# Fitting a minibinder to metallothionein

The starting design is a 72-residue minibinder that lays its second strand alongside a strand of its target, metallothionein, and rests its second helix on the adjoining surface.

Target: MSDATPELRSTLTCPHCGHRATETMPTNACQYFYDCRGCGAVLKPKPGDCCVYCSYGDVPCPPIQESGGKACCG

Starting binder: GPLVRIRLTKAQIRMAIRNHRIAIRRTKSPYRLALYRRFLDILEDAQPYKHITAALSEEKARIFMDAVNGNQ

The predicted pose of the binder on its target:
């Protein structure tokens, strides 16, 4: 079994309207504002999360994947 | 249309907070006011980070950057 590189694609689910969007995640920055194209809400991470992908996505952001859940963007 | 991505450094986050506070006090648009208040709430949470990105619609990205640059 080969070592996996970080997964860069995540599907966000908007907590307000349920809109799903598949995105390529930034590798070295927190995605901190996200404008839901379904309802127009501007999302922020949940308390304790560093990016919207960790809060609302099906794959954690690349820094979290690489650190085993301990480091965030910056 | 596609989302516009904006990257801010720590220094730019601090400037953005100050300028959004000014924009909130000066804008006469209820729509911009609601956006500026939302943007400020998020910016205040973002202060511990060395840099962040935003993914916003073209219109919201323009409104966001108008406030960041002090143009309302």
């Amino acid at each position: 079994m080969s070592d996996a590189t970080p997964e860069l694609r995540s599907t966000l689910t908007c907590p307000h309207c349920g809109h799903r969007a598949t995105e390529t995640m930034p590798t070295n920055a927190c995605q901190y504002f996200y404008d839901c194209r379904g309802c127009g809400a501007v999302l922020k991470p949940k308390p304790g999360d560093c990016c919207v992908y960790c809060s609302y996505g099906d794959v954690p952001c690349p820094p979290i994947q690489e650190s085993g859940g301990k480091a965030c963007c910056g | 249309g596609p989302l516009v991505r904006i990257r801010l450094t720590k220094a730019q986050i601090r400037m953005a907070i100050r300028n959004h506070r000014i924009a909130i006090r000066r804008t006469k648009s209820p729509y911009r006011l609601a956006l500026y208040r939302r943007f400020l709430d998020i910016l205040e949470d973002a202060q511990p980070y060395k840099h962040i990105t935003a993914a916003l619609s073209e219109e919201k990205a323009r409104i966001f950057m108008d406030a960041v640059n002090g143009n309302q």

The paired strands share backbone hydrogen bonds from target Cys30 to Asp35. Binder Phe39, Ile42, Leu43, Ile52, Ala54 and Phe64 surround target Phe33, while salt bridges reach target Asp35 and Lys44. However believable, all structures and outcomes here are computed, not measured.

Each trial mutates the running best, initially the starting design, and is compared with it. Residues belong to the binder unless marked as the target's.

## The strand pairing and helix 2

How does p.Lys50Arg + p.Ala54His affect binding? Predicted binding is impaired, so the starting design stays. Arg50 adds a backbone hydrogen bond with target Cys73, and His54 touches target Phe33 as alanine does. These contacts do not explain the loss, though histidine may fit the hydrophobic cluster poorly.

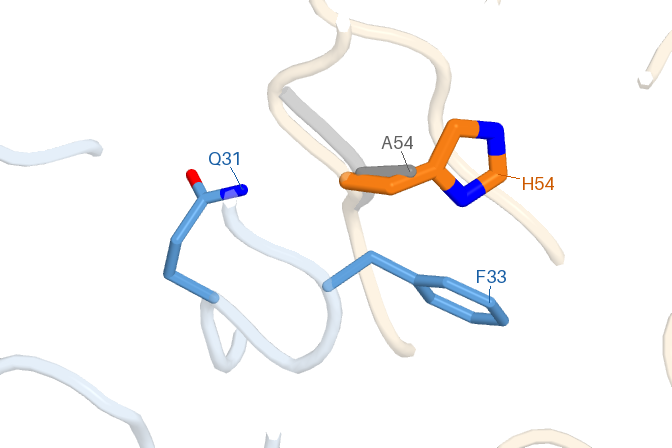
p.Ala54His beside target Gln31 and Phe33, with the old side chain gray, the new one orange and target residues blue. Each close-up shows one of several predicted models, with close polar atoms joined by dashes; the description keeps to bonds found in a majority of the models.

Is p.Arg38Lys + p.Ser57Phe predicted to make a better binder? No, a far worse one, with no reliable placement on the target. Arg38 normally hydrogen-bonds to the backbone of target Val42, and Ser57 to target Asp35. Lysine is shorter and phenylalanine has no hydroxyl, so either could remove a polar anchor.

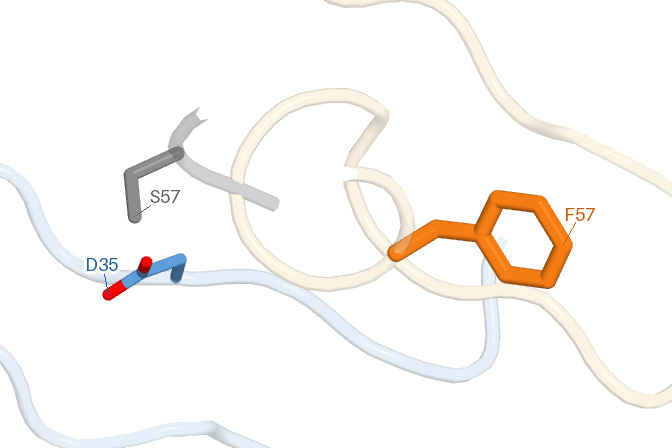
p.Ser57Phe near target Asp35, overlaid on the earlier design's pose.

Does p.Ala46Val + p.Ala55Leu + p.Lys60Ile cost affinity? Yes, predicted affinity falls. Val46 keeps the contact with target Tyr32, and Leu55 keeps the strand pairing while reaching target Glu23. Ile60, however, loses lysine's salt bridge to target Asp35 and hydrogen bond to the backbone of target Gly40, a plausible source of the decline.

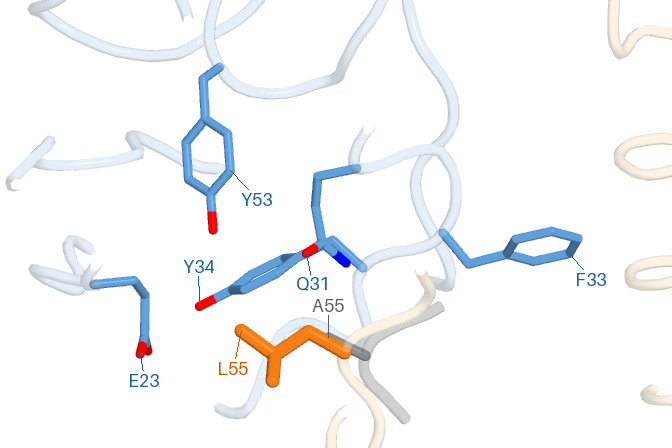
p.Ala55Leu among target Glu23, Gln31, Phe33, Tyr34 and Tyr53.

Say the binder carries p.Ile42Phe + p.Ala55Lys: gain, loss or no real change? A predicted loss. Lys55 gains a salt bridge to target Glu23, and Phe42 extends isoleucine's contacts to target Leu43. But Phe39 loses touch with target Phe33, suggesting that the new ring crowds the cluster.

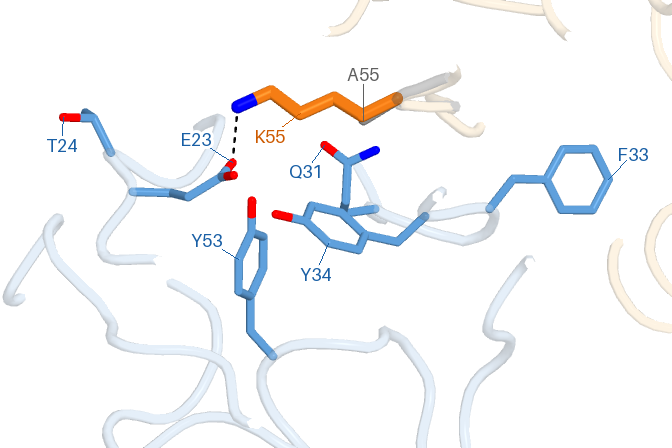
p.Ala55Lys among target Glu23, Thr24, Gln31, Phe33, Tyr34 and Tyr53.

What does p.Asp41Tyr + p.Asp45Ile + p.Ile52Phe do to binding? It severely impairs predicted binding, and no convincing complex emerges. Both aspartates that pair with target Lys44 are removed, and a ring replaces the isoleucine lying against target Tyr32 and Phe33. Lost charge pairing, crowding or both could be responsible.

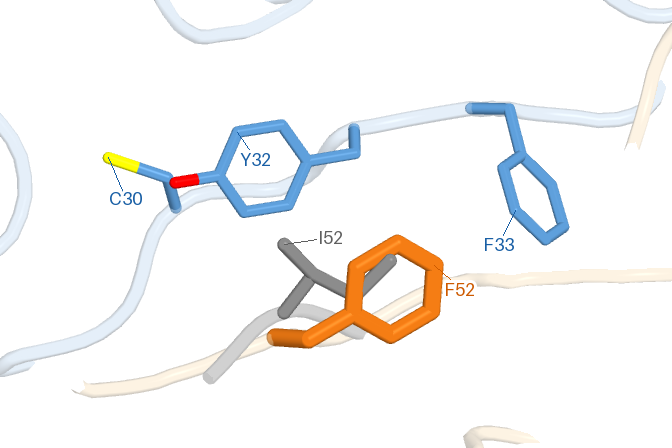
p.Ile52Phe beside target Cys30, Tyr32 and Phe33.

Is p.Arg5Asn + p.Thr53Ala + p.Ala55Lys expected to bind better? Yes, it is predicted better and becomes the running best. Position 5 gives up only glancing contacts. Ala53 loses threonine's hydroxyl but nestles against target Gln31 and stays paired with the backbone of target Cys30 and Tyr32.

Lys55 reaches beyond alanine to form a salt bridge with target Glu23 and a hydrogen bond with the backbone of target Thr24. Elsewhere, Arg7 bonds to target Asn28 and His51 to target Cys30. No mutation earns sole credit, and Lys55 also appears in the unsuccessful Phe42 variant.

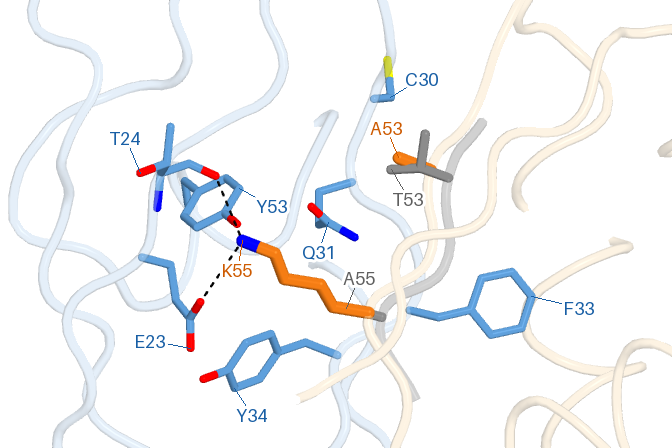
p.Thr53Ala + p.Ala55Lys among target Glu23, Thr24, Cys30, Gln31, Phe33, Tyr34 and Tyr53.

Does the p.Asp41Gln + p.Ala46Val variant lose affinity? No, it gains predicted affinity, and both mutations join the running best. Gln41 surrenders a salt bridge to target Lys44, though Asp45 keeps its own. Val46 offers target Tyr32 more hydrophobic surface than alanine, which may help, although it does not rescue the earlier variant containing Ile60. Meanwhile, Ala53 gains contact with target Pro26, and Arg7 shifts its bond to the backbone of target Thr27.

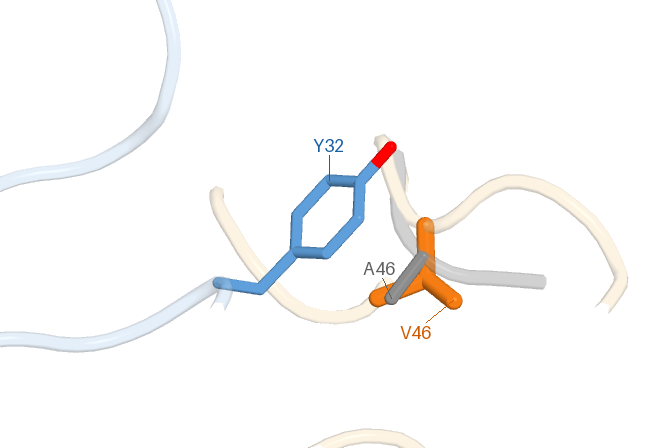
p.Ala46Val beside target Tyr32.

## The loops and strands

Suppose p.Pro2Tyr + p.Gln47Met + p.Lys50His goes in: does binding rise, fall or hold? It is predicted to fall, so the running best stands. Positions 2 and 50 have little contact before or after. The clearest change is at position 47, whose backbone no longer hydrogen-bonds to target Tyr32, perhaps because the loop shifts.

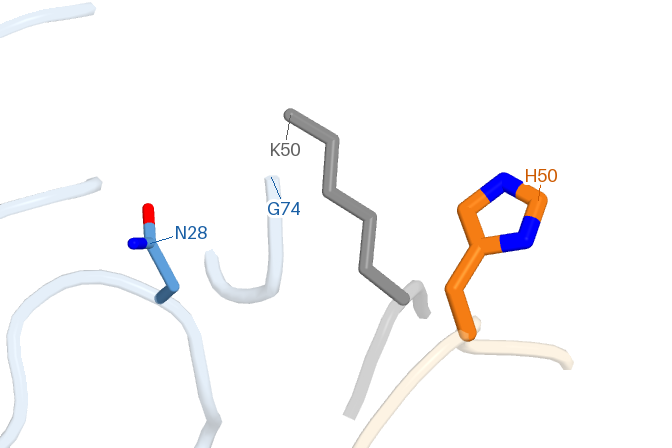
p.Lys50His near target Asn28 and Gly74.

How does binding respond to p.Arg7Gln + p.Arg38Leu + p.Ala53Glu? It is predicted to be greatly impaired. Replacing the arginines removes hydrogen bonds to the backbones of target Thr27 and Val42. Glu53 keeps the strand pairing but brings a charge beside target Pro26 without gaining a salt bridge, which may add to the cost.

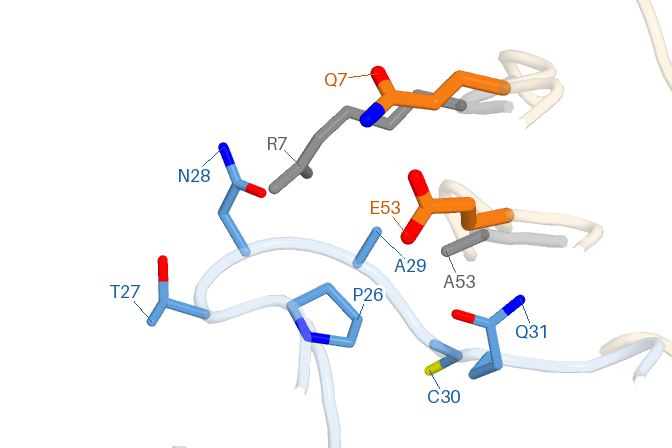
p.Arg7Gln + p.Ala53Glu along target Pro26 through Gln31.

Would p.Leu3Thr + p.Ala54Arg + p.Leu56Ala be the better binder? No, it is predicted far worse, and its position on the target is uncertain. In the running best, Leu3 lies against target Tyr34 and Arg37, Ala54 against target Phe33, and Leu56 against target Asp35. Shrinking the leucines probably weakens packing, while arginine would push bulk and charge into the hydrophobic cluster.

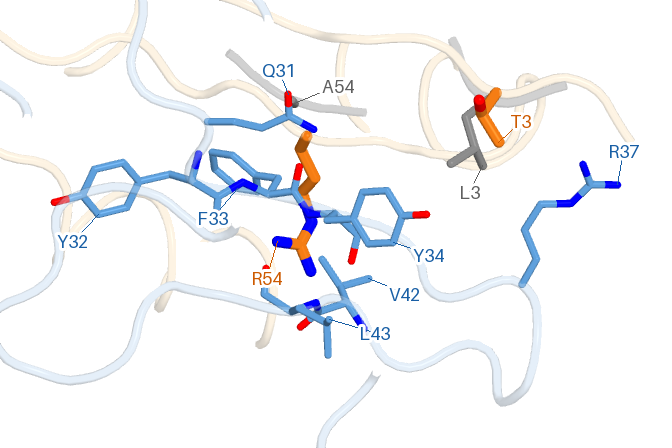
p.Leu3Thr + p.Ala54Arg near target Phe33, Tyr34 and Arg37, overlaid on the earlier design's pose.

Is affinity lost with p.Arg7His + p.Phe39Glu? Yes, the predicted loss is large. His7 lacks arginine's bond to target Thr27, and Glu39 abandons phenylalanine's contacts with target Phe33 and Val42. Neighbouring Arg38 also loses its bond to target Val42. A carboxylate is probably a poor partner for this nonpolar patch.

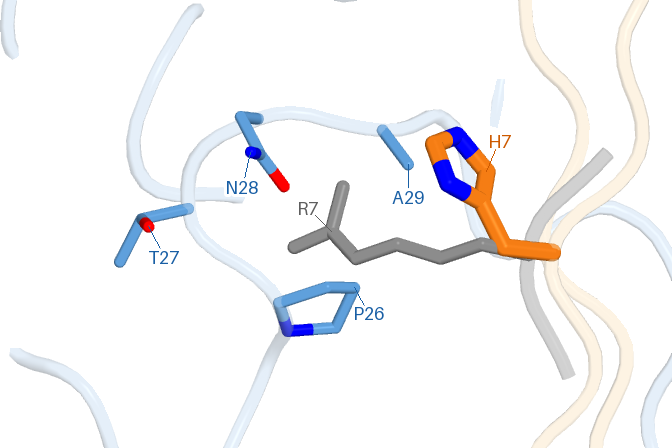
p.Arg7His near target Pro26, Thr27, Asn28 and Ala29.

Say p.Tyr49His + p.Ala53Ile is introduced: gain, loss or little difference? A large predicted loss. Tyr49 spans target Asn28, Ala29, Cys30, Pro63 and Cys73, whereas His49 retains only the last. Ile53 adds contact with target Ala29, yet Arg7 loses its bond to target Thr27, so the extra bulk may disturb the fit against this loop.

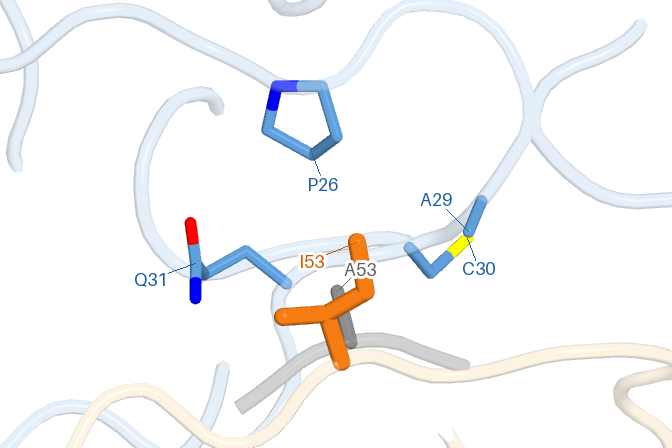
p.Ala53Ile beside target Pro26, Ala29, Cys30 and Gln31.

What is the effect of p.Gly1Glu + p.Ile52Leu + p.Lys55Ser? Computed binding is sharply impaired. Glu1 keeps the backbone bond to target Arg37, and Leu52 touches target Phe33 as well as Tyr32. Ser55 preserves the strand pairing but loses lysine's links to target Glu23 and Thr24. That is the likeliest cause, although the trial does not isolate it.

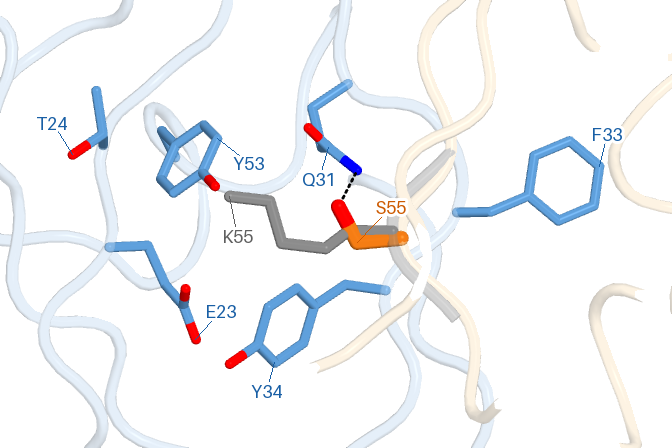
p.Lys55Ser among target Glu23, Thr24, Gln31, Phe33, Tyr34 and Tyr53.

## The helices and the strand's edge

Is p.Leu43Val + p.Phe64Arg predicted to improve on the running best? No, it is predicted much worse, with no dependable bound arrangement. Both original side chains touch target Phe33. Valine has less reach and arginine is charged, so the pocket around that ring, or the binder's own core, may suffer.

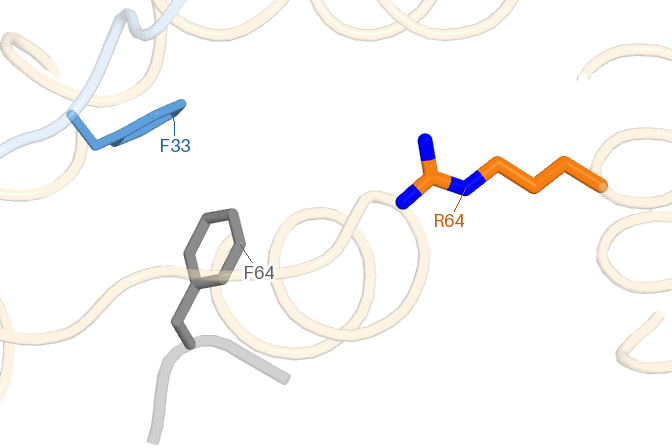
p.Phe64Arg near target Phe33, overlaid on the earlier design's pose.

Does p.Ile42Thr + p.Lys50Met + p.Ser57Leu give up affinity? Yes, predicted affinity drops steeply, and the complex cannot be modelled with confidence. Lys50 only grazes the target, so suspicion falls on the other mutations. Threonine offers less nonpolar surface than Ile42 to target Tyr32 and Phe33, and leucine lacks the Ser57 hydroxyl that bonds to target Asp35.

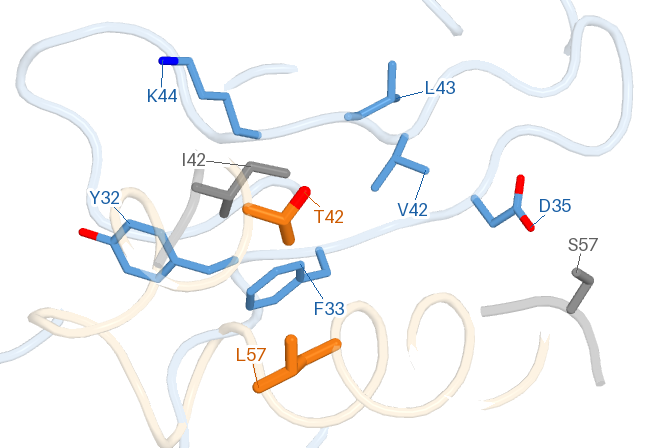
p.Ile42Thr + p.Ser57Leu near target Tyr32, Phe33, Asp35 and Lys44, overlaid on the earlier design's pose.

With p.Arg38Leu + p.Ile42Met, is there a gain, a loss or no real change? A large loss is predicted. Met42 keeps isoleucine's contacts and adds target Val42, while Phe39 loses touch with that residue. Leu38 still touches it but cannot hydrogen-bond to its backbone. Every variant replacing Arg38 fares far worse, suggesting that arginine matters here, though it never changes alone.

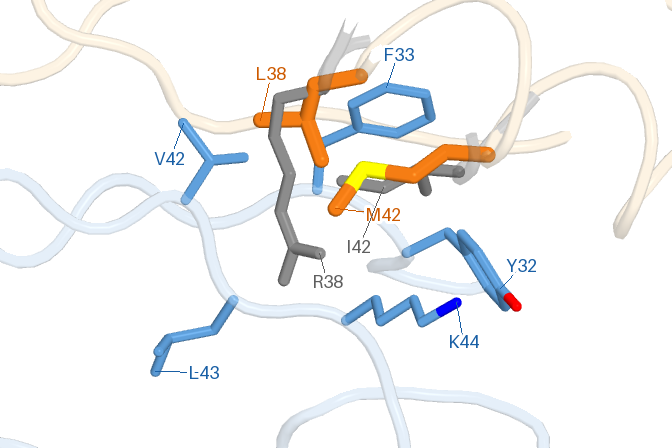
p.Arg38Leu + p.Ile42Met among target Tyr32, Phe33, Val42, Leu43 and Lys44.

How does p.His51Ser + p.Ala53Ile change binding? Predicted binding is greatly impaired. Ser51 loses histidine's packing against target Ala29 and its backbone bond with target Cys30. Ile53 again reaches target Ala29 while Arg7 loses its bond to target Thr27, and Lys55 also loses its bond to target Thr24. Crowding at position 53 would fit both isoleucine variants.

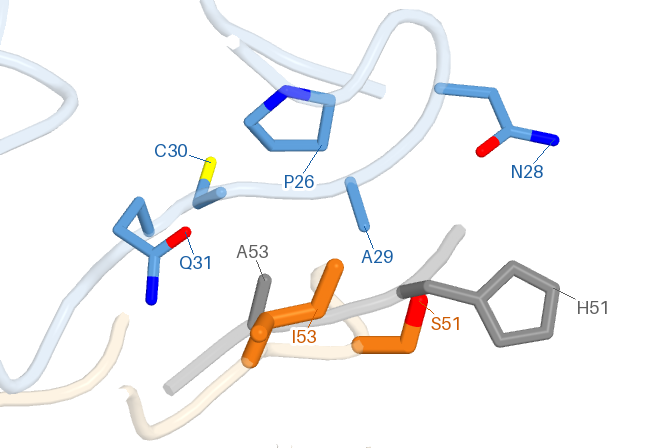
p.His51Ser + p.Ala53Ile near target Pro26, Asn28, Ala29, Cys30 and Gln31.

## The whole interface

The best design overall carries p.Arg5Asn + p.Asp41Gln + p.Ala46Val + p.Thr53Ala + p.Ala55Lys. It is predicted to bind better than the start, and its interface is modelled with confidence.

Final binder: GPLVNIRLTKAQIRMAIRNHRIAIRRTKSPYRLALYRRFLQILEDVQPYKHIAAKLSEEKARIFMDAVNGNQ

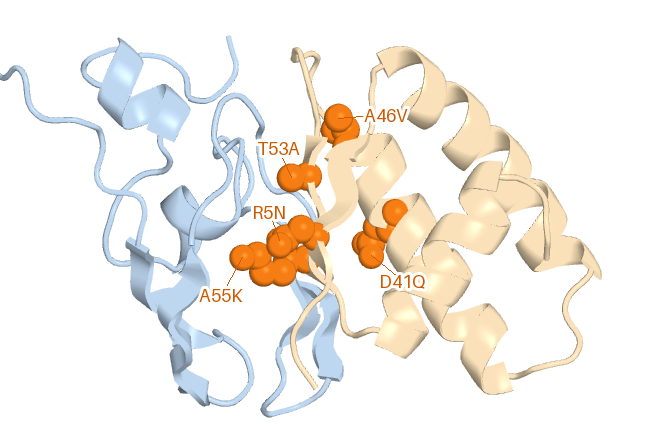
The final complex, with the target pale blue, the binder pale orange and side chains that differ from the start as orange spheres.

Because every trial combines mutations, preferences at single positions remain inferences. The predictions favor a binder strand paired with target Cys30 through Asp35, with small side chains at 53 and 54 and a long, positive Lys55 reaching target Glu23. They favor hydrophobic Phe39, Ile42, Leu43 and Phe64 around target Phe33, with Val46 and Ile52 against target Tyr32, and Tyr49 and His51 against the target loop around Ala29.

Around this core, they favor Arg7 and Arg38 bonding to the target's backbone, Asp45 pairing with target Lys44, and Ser57 and Lys60 holding target Asp35. They disfavor charge in the hydrophobic cluster, extra bulk at 53 or 54, reshaping Ile42, and trading those polar anchors for hydrophobic side chains.